How do you cover a patch of oily side chains without stranding the charges around it? That is the problem posed by our target, a response regulatory domain-containing protein from Alphaproteobacteria. Its site spreads across helices and loops, with leucines, valines and a cysteine lying among glutamates, arginines and lysines. Burying the nonpolar groups is favorable, but every polar group that gives up its water needs a new partner.

Here is the target sequence: MSAPSRRPLVLLLAGDELTRRISTSCLEAFDYEVVSARTAEEAERLLLSLHATRRVDVVITDADVRDAVDGLSLASVARCLDPTVSVIYTARLPYRIPENKKVSGAPCLRTPYHGHQLVGLIGGLRLPAAGNRAA

And here is our starting design, a three-helix minibinder of 67 residues: QKTLAEAGEELVRLAEEIRKYMKSEQEKKNILEYAEKRAKAGIHLEELVKALAERLAQAKEEARRAQ

The predicted pose of the binder on its target:
Amino acid sequence: MSAPSRRPLVLLLAGDELTRRISTSCLEAFDYEVVSARTAEEAERLLLSLHATRRVDVVITDADVRDAVDGLSLASVARCLDPTVSVIYTARLPYRIPENKKVSGAPCLRTPYHGHQLVGLIGGLRLPAAGNRAA
Amino acid sequence: QKTLAEAGEELVRLAEEIRKYMKSEQEKKNILEYAEKRAKAGIHLEELVKALAERLAQAKEEARRAQ
């Protein structure tokens, strides 16, 4: 029996406002806590602040967001800070994400997507029956 | 007080040290590339340096306990 001490925390980087709002609503409906950002710079700042005080369980990062910090870089630093963090990439054209730029075990989800697809992917990454648990 | 150039150099050095405690060769390469790019940007660089320094200390302690 696990104590339901906290909701899993999701850091969501999505450049598109509608996508960001819909994804947040869907994730919250499935009992996730969501902190979201429009730019990778904002997402990085949030990651650093949250990491100092708590654990980010999932990073969902928009590979189409490009600026001084980009969506691929966000995943890299998140895994550096916590090797067990679950990462999901989103992109209009996932096949264009270079494989050598992706963190391991991180699925890609094509945009536009339905919120239930995102919830399903997170569930799959966190299931104990997936062999060794993330830890 | 460190300059931006000095903080950027520190970031790259920390990334090089942290790589020693990582398992994925691709992630090792990616974190170094990230650090090199980020060292030039300057925004929130001190916060990032602090976070990586703390991660490196944590990784060293984890390795010590595993012996």

Nothing here has been measured: the structures are predictions, and every statement about binding is inferred from them.

At the start, the binder's second helix supplies most of the polar contacts. Its Glu27, Glu33, Lys37 and Arg38 form salt bridges with the target's Arg79, Lys101, Asp70 and Glu44, respectively. Binder residues Ile18, Ile31 and Arg55, one from each helix, gather around target Cys80. A script chooses the substitutions, and we compare each design with the best so far, which I call the baseline.

We begin in the binder's third helix, with Arg55 to Ile. Computed binding goes down sharply. The arginine hydrogen bonds to the backbone of target Cys80 and lies against Cys80, Leu81 and Pro83. Isoleucine is shorter and its side chain cannot donate a hydrogen bond, which may be the trouble, but this design has no reliable predicted placement for us to inspect.

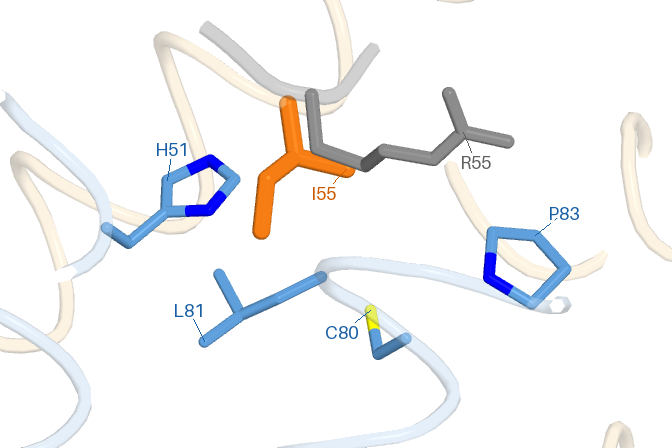
Arg55 to Ile beside target His51, Cys80, Leu81 and Pro83, with the old side chain gray, the new one orange and the target's residues blue. These views use one predicted model apiece and draw its polar contacts as dashes; a bond that most other predictions lack is treated as absent in the text.

The next design combines Ile18 to Glu with Lys29 to Arg, and it is expected to be a weaker binder. Ile18, in the first helix, rests on target Cys80, whereas glutamate hardly reaches it. Position 29 has no lasting target contact in either form. Elsewhere, binder Gln26 and Arg38 gain hydrogen bonds, while Lys37 loses its salt bridge and Arg55 its packing against target Cys80. Trading nonpolar cover for a charge is a plausible cost, though we cannot separate the substitutions.

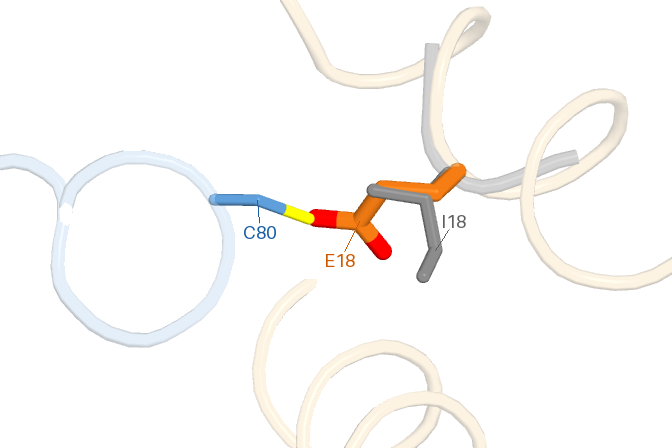
Ile18 to Glu, next to the target's Cys80.

Now take Glu47 to Asp together with Arg55 to Glu, both in the third helix. Predicted binding falls steeply. Binder Glu47 only grazes target Leu48, while Arg55 has that bond to the target's backbone, where a carboxylate cannot stand in as a donor. The charge reversal is therefore a suspect, but with paired substitutions and no trustworthy model of the complex, it remains a suspicion.

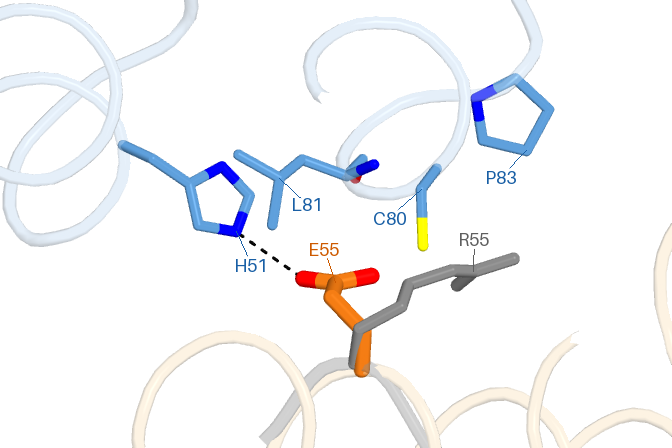
Arg55 to Glu, with target His51, Cys80, Leu81 and Pro83.

Still working from the start, we pair Ala7 to Leu with Leu52 to Phe. Computed binding goes up. Leu52, in the third helix, only brushes target Cys80 and Leu81, and the phenylalanine settles against both. The larger ring probably covers this nonpolar patch more fully. Position 7 makes no steady target contact before or after, although it could contribute through the binder's fold. Binder Lys37 loses its salt bridge to target Asp70, yet this becomes the baseline, and both substitutions carry forward.

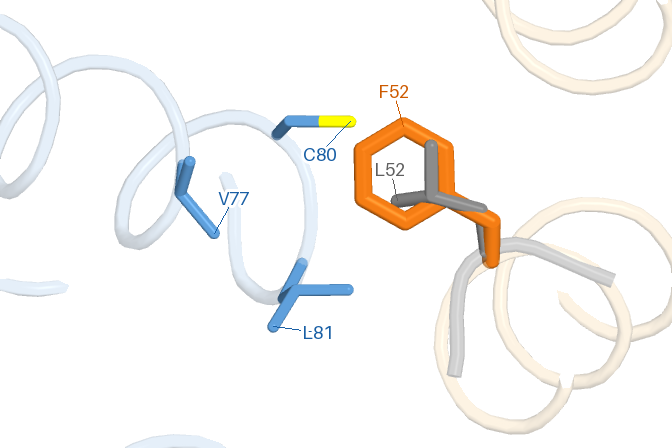
Leu52 to Phe, alongside target Val77, Cys80 and Leu81.

On that baseline we try Asn30 to Glu and Phe52 to Glu. The design is expected to be a much weaker binder. Asn30, in the second helix, hydrogen bonds to the backbone of target Asn100, and Phe52 covers target Cys80 and Leu81. A carboxylate seems poorly suited to either job, though the new complex is too uncertain to show what happens.

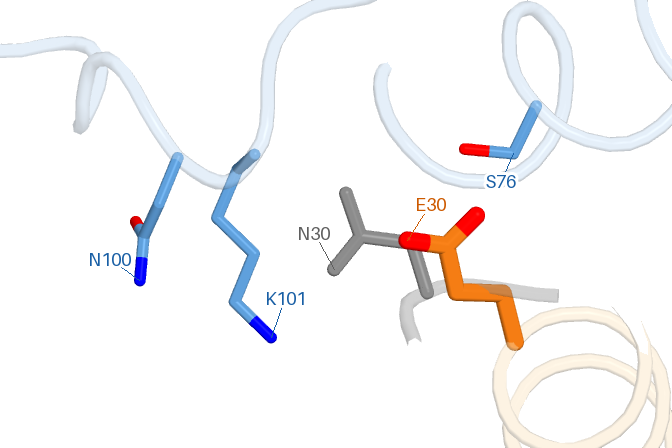
Asn30 to Glu, near target Ser76, Asn100 and Lys101.

What about Glu33 to Asp, in the second helix? Computed binding stays about the same. The glutamate forms a salt bridge with target Lys101, and the shorter aspartate makes no steady contact. Presumably the bridge is worth little, as often happens when water can satisfy both charges. The baseline keeps Glu33.

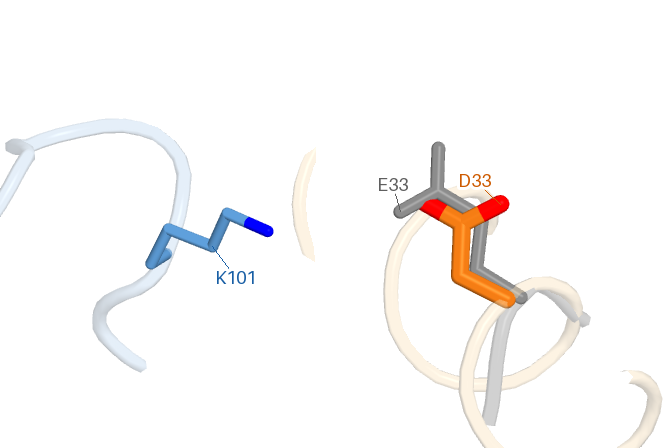
Glu33 to Asp, shown with the target's Lys101.

We return to Arg55 to Ile, now with Leu7 and Phe52 present. Again, computed binding goes down a long way. Here we can see that isoleucine still touches target Cys80 and Leu81, but loses the backbone hydrogen bond and the reach to Pro83. Binder Ile18 and Glu27 also lose contacts, while Tyr34 and Arg38 gain some. Nonpolar contact alone apparently cannot replace what arginine offers.

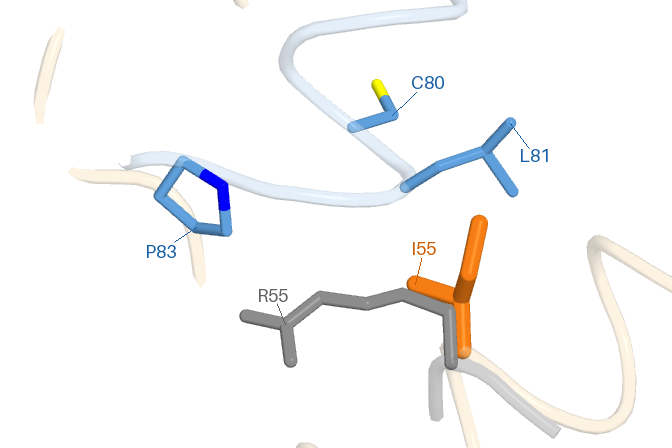
Arg55 to Ile, beside target Cys80, Leu81 and Pro83.

Next comes Glu27 to Tyr, early in the second helix. This is expected to be a far weaker binder. Glu27 forms a salt bridge with target Arg79, lies against Val103, and hydrogen bonds to both the backbone and side chain of Ser104. Tyrosine keeps those loop contacts and even hydrogen bonds to Arg79, but it is neutral. With so much preserved, the lost charge pairing is the likely explanation, although binder Ile31 also slips off target Val77.

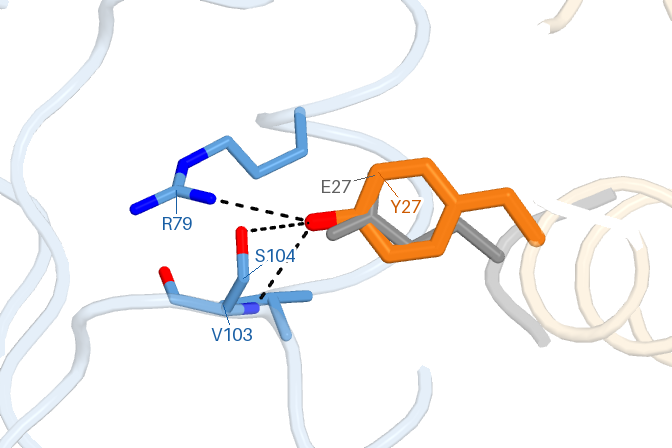
Glu27 to Tyr, among target Arg79, Val103 and Ser104.

One turn along, we change Ile31 to Phe, and computed binding drops heavily. Isoleucine sits against target Val77 and Cys80, whereas phenylalanine keeps only Cys80. Binder Glu27 also loses its contacts with target Val103 and the Ser104 backbone. The ring may be too bulky here, disturbing its neighbors even though its chemistry suits the patch.

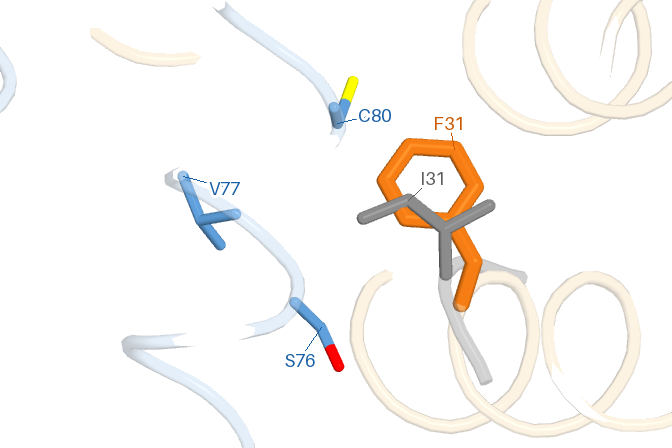
Ile31 to Phe, with target Ser76, Val77 and Cys80.

Consider Glu27 to Trp combined with His44 to Ser. The prediction is a much weaker binder. Tryptophan leans on target Arg79 and Cys80, without the salt bridge or the bonds to Ser104. In the loop between the binder's second and third helices, His44 touches target Arg45, and serine gives that up. Binder Phe52 and Arg55 lose some packing too. Either substitution could contribute to the decline.

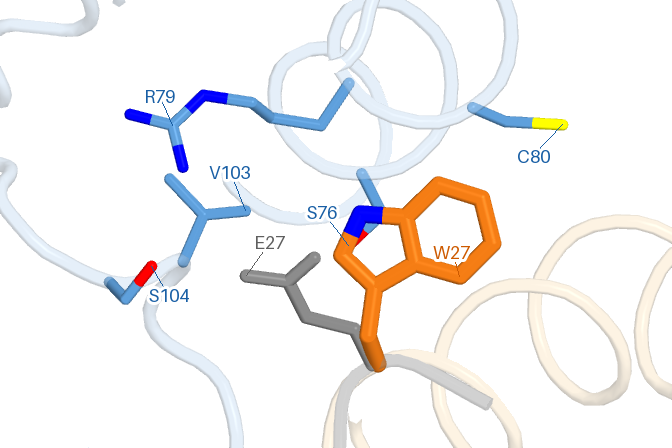
Glu27 to Trp, amid target Ser76, Arg79, Cys80, Val103 and Ser104.

With Arg55 to Lys, computed binding goes down. Lysine retains contact with target Leu81 but loses Cys80, including the backbone bond, and Pro83. Binder Phe52 also comes away from target Cys80. Positive charge is evidently insufficient, which suggests that the reach and hydrogen bonding geometry of arginine's guanidinium group matter.

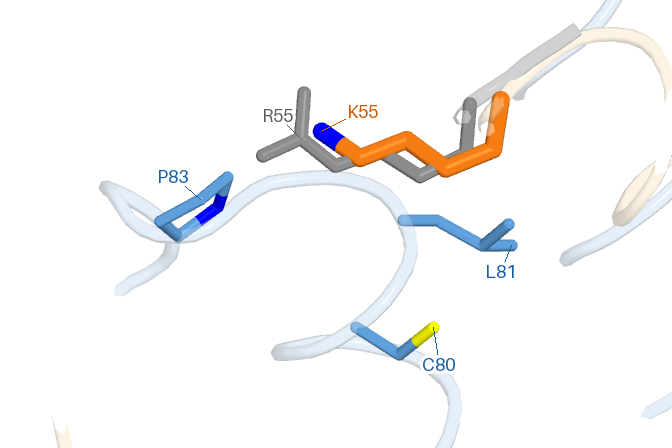
Arg55 to Lys, next to target Cys80, Leu81 and Pro83.

The design carrying Asn30 to Asp is expected to be a weaker binder. The bond to the target's Asn100 backbone disappears, leaving only glancing contact with Ser76, Asn100 and Lys101. Aspartate has nearly the shape of asparagine but lacks its amide donor, so it probably cannot satisfy a backbone carbonyl. The glutamate we tried here shares that limitation.

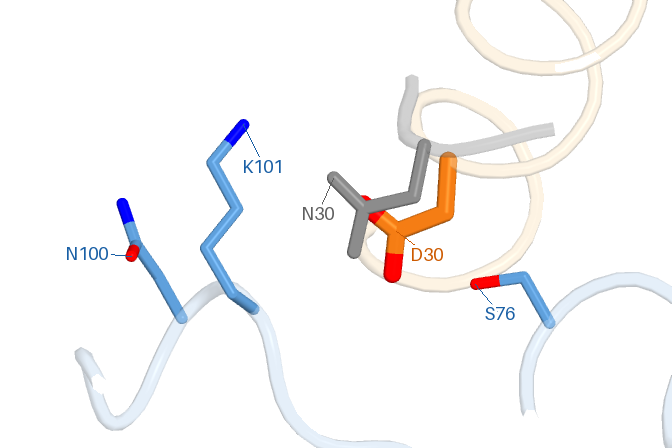
Asn30 to Asp, beside target Ser76, Asn100 and Lys101.

Back in the binder's loop, we try His44 to Asn. Predicted binding is essentially unchanged. Asparagine keeps the contact with target Arg45 and adds hydrogen bonds to target Glu44 and the Glu41 backbone. Those bonds may only repay the cost of taking the groups out of water. His44 stays.

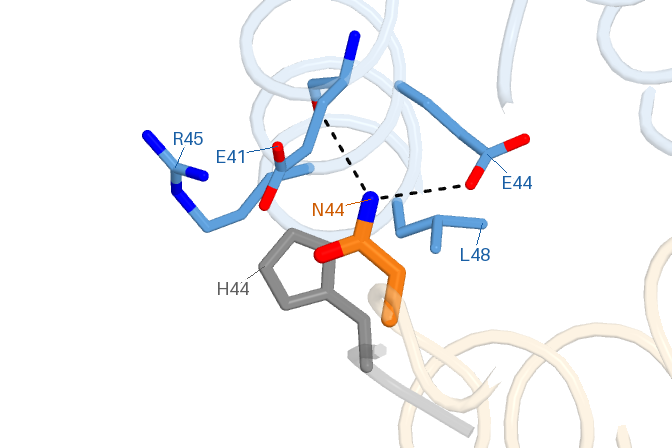
His44 to Asn, with target Glu41, Glu44, Arg45 and Leu48.

At the end of the second helix, we change Ala41 to Thr. The design is expected to be a stronger binder. Neither residue has a persistent contact with the target, so the contacts do not explain this. An effect on the binder's adjoining loop is conceivable. Thr41 joins Leu7 and Phe52 in the baseline.

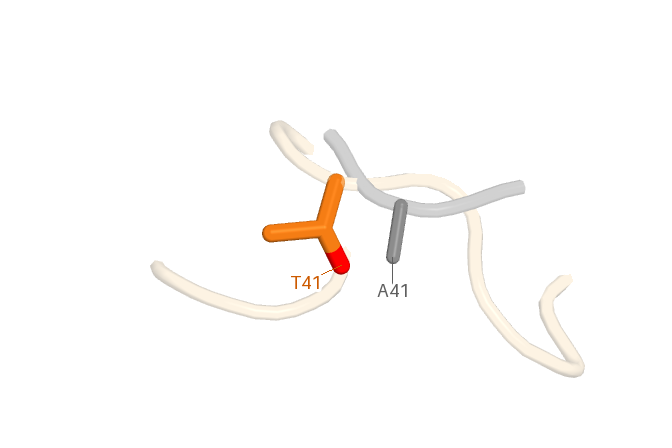
Ala41 to Thr, with no target residue near enough to draw.

In the third helix, Ala51 to Ser makes computed binding go down. The alanine's methyl group rests against target Leu81, while serine only skims target Leu48 and Leu81. Even a small side chain can be useful packing, and a hydroxyl is probably less comfortable beside these leucines.

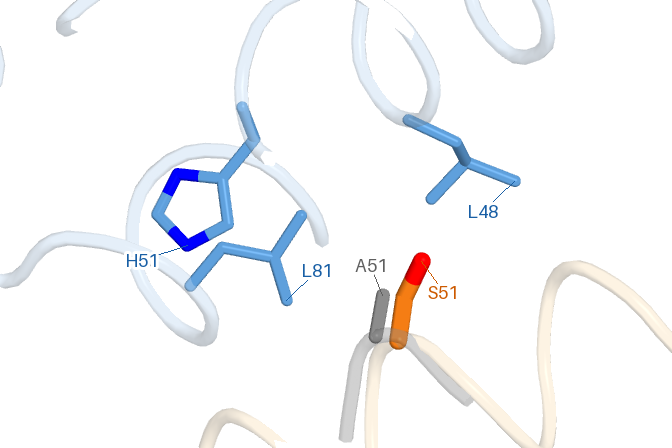
Ala51 to Ser, near target Leu48, His51 and Leu81.

Along the same helix, we combine Phe52 to Trp with Gln58 to Met. Modelled binding goes down sharply. Tryptophan keeps contact with target Cys80 but loses Leu81. Methionine lacks the glutamine's faint contact with that leucine, and binder Ala51 comes off it as well. An oversized ring might be holding the helix away, though this design cannot assign the loss to either substitution.

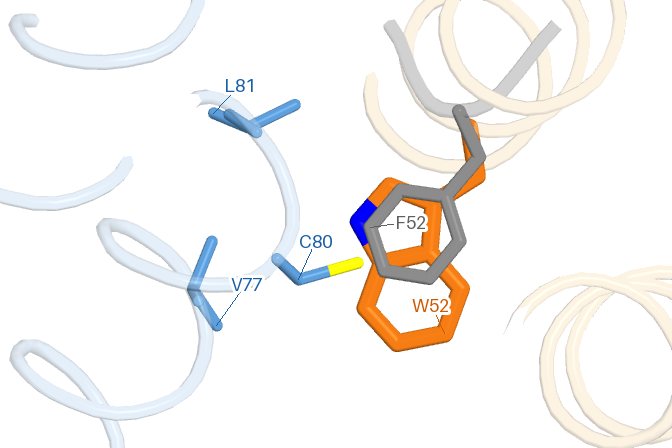
Phe52 to Trp, beside target Val77, Cys80 and Leu81.

Now we make Glu27 to Trp on its own. It is expected to be a far weaker binder. Contact with target Val103 remains, but the Arg79 salt bridge and Ser104 hydrogen bonds vanish. So tryptophan is costly even with binder His44 intact, and, like tyrosine, it points to a need for negative charge here.

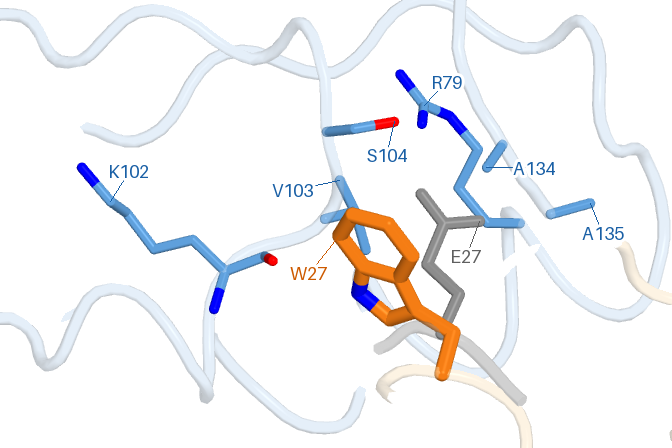
Glu27 to Trp, with target residues including Arg79, Lys102, Val103 and Ser104.

We revisit His44 to Asn, this time with Thr41 present, and computed binding holds about level. In this baseline, the histidine nestles among target Glu41, Glu44, Arg45 and Leu48, hydrogen bonding to Glu44 and the Glu41 backbone. Asparagine keeps only the bond to Glu44. The same substitution adds contacts in one setting and removes them in another, with little effect in either, so contacts are a poor guide here. We keep histidine.

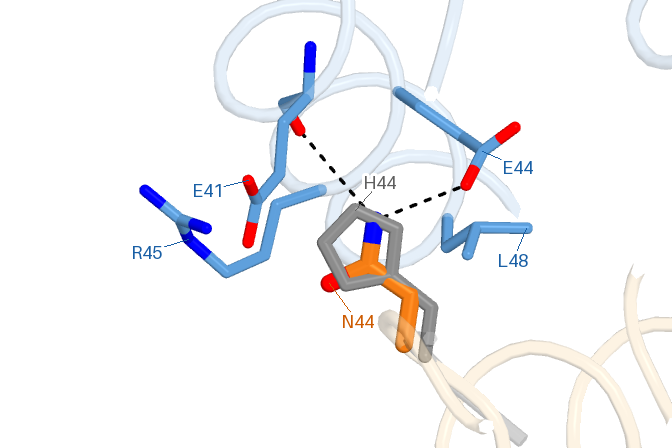
His44 to Asn, among target Glu41, Glu44, Arg45 and Leu48.

In the middle of the second helix, we try Tyr34 to Val. Computed binding goes up. Tyrosine hydrogen bonds to target Glu44 and lies against Ser73 and Val77, while valine touches only Ser73. Meanwhile, binder Ile31 gains contact with target Ser76, and binder Arg38 gains a hydrogen bond to target Ser73. The smaller side chain may let the helix seat better, although that Arg38 bond also appears in designs that fare worse. Val34 is kept.

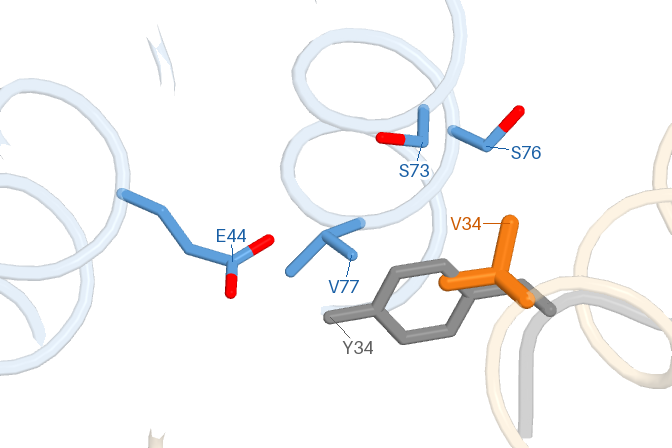
Tyr34 to Val, alongside target Glu44, Ser73, Ser76 and Val77.

That design ranks highest in the series. It carries Ala7 to Leu, Tyr34 to Val, Ala41 to Thr and Leu52 to Phe. Its interface is predicted with confidence, and it is expected to be a much stronger binder than the start.

Here is its sequence: QKTLAELGEELVRLAEEIRKYMKSEQEKKNILEVAEKRAKTGIHLEELVKAFAERLAQAKEEARRAQ

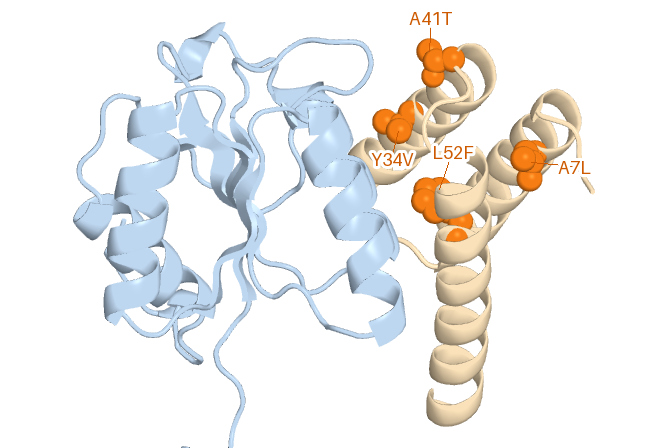
The whole final complex, with the target pale blue, the binder pale orange and the side chains that differ from the start as orange spheres.

So what does this target want? The predictions favor nonpolar cover over its Val77, Cys80 and Leu81, with side chains of fitting size. On the binder, that means isoleucine at 31 and alanine at 51. Isoleucine at 18 and phenylalanine at 52 fit the picture, though both are tested only in paired substitutions. Valine is preferred to tyrosine at 34. Threonine at 41 helps for reasons the contacts leave open, and the role of Leu7 is never isolated.

Around that patch, the predictions favor specific polar partners: binder Glu27 for target Arg79 and Ser104, binder Asn30 for the backbone of target Asn100, and binder Arg55 for the backbone of target Cys80. There is more freedom at binder positions 33 and 44, which tolerate aspartate and asparagine, respectively. What the predictions advise against is an aromatic ring at 27 or 31, an acid at 30, a shorter replacement for arginine at 55, and polar substitutions where the binder's nonpolar side chains cover the target's cysteine and its neighboring leucine.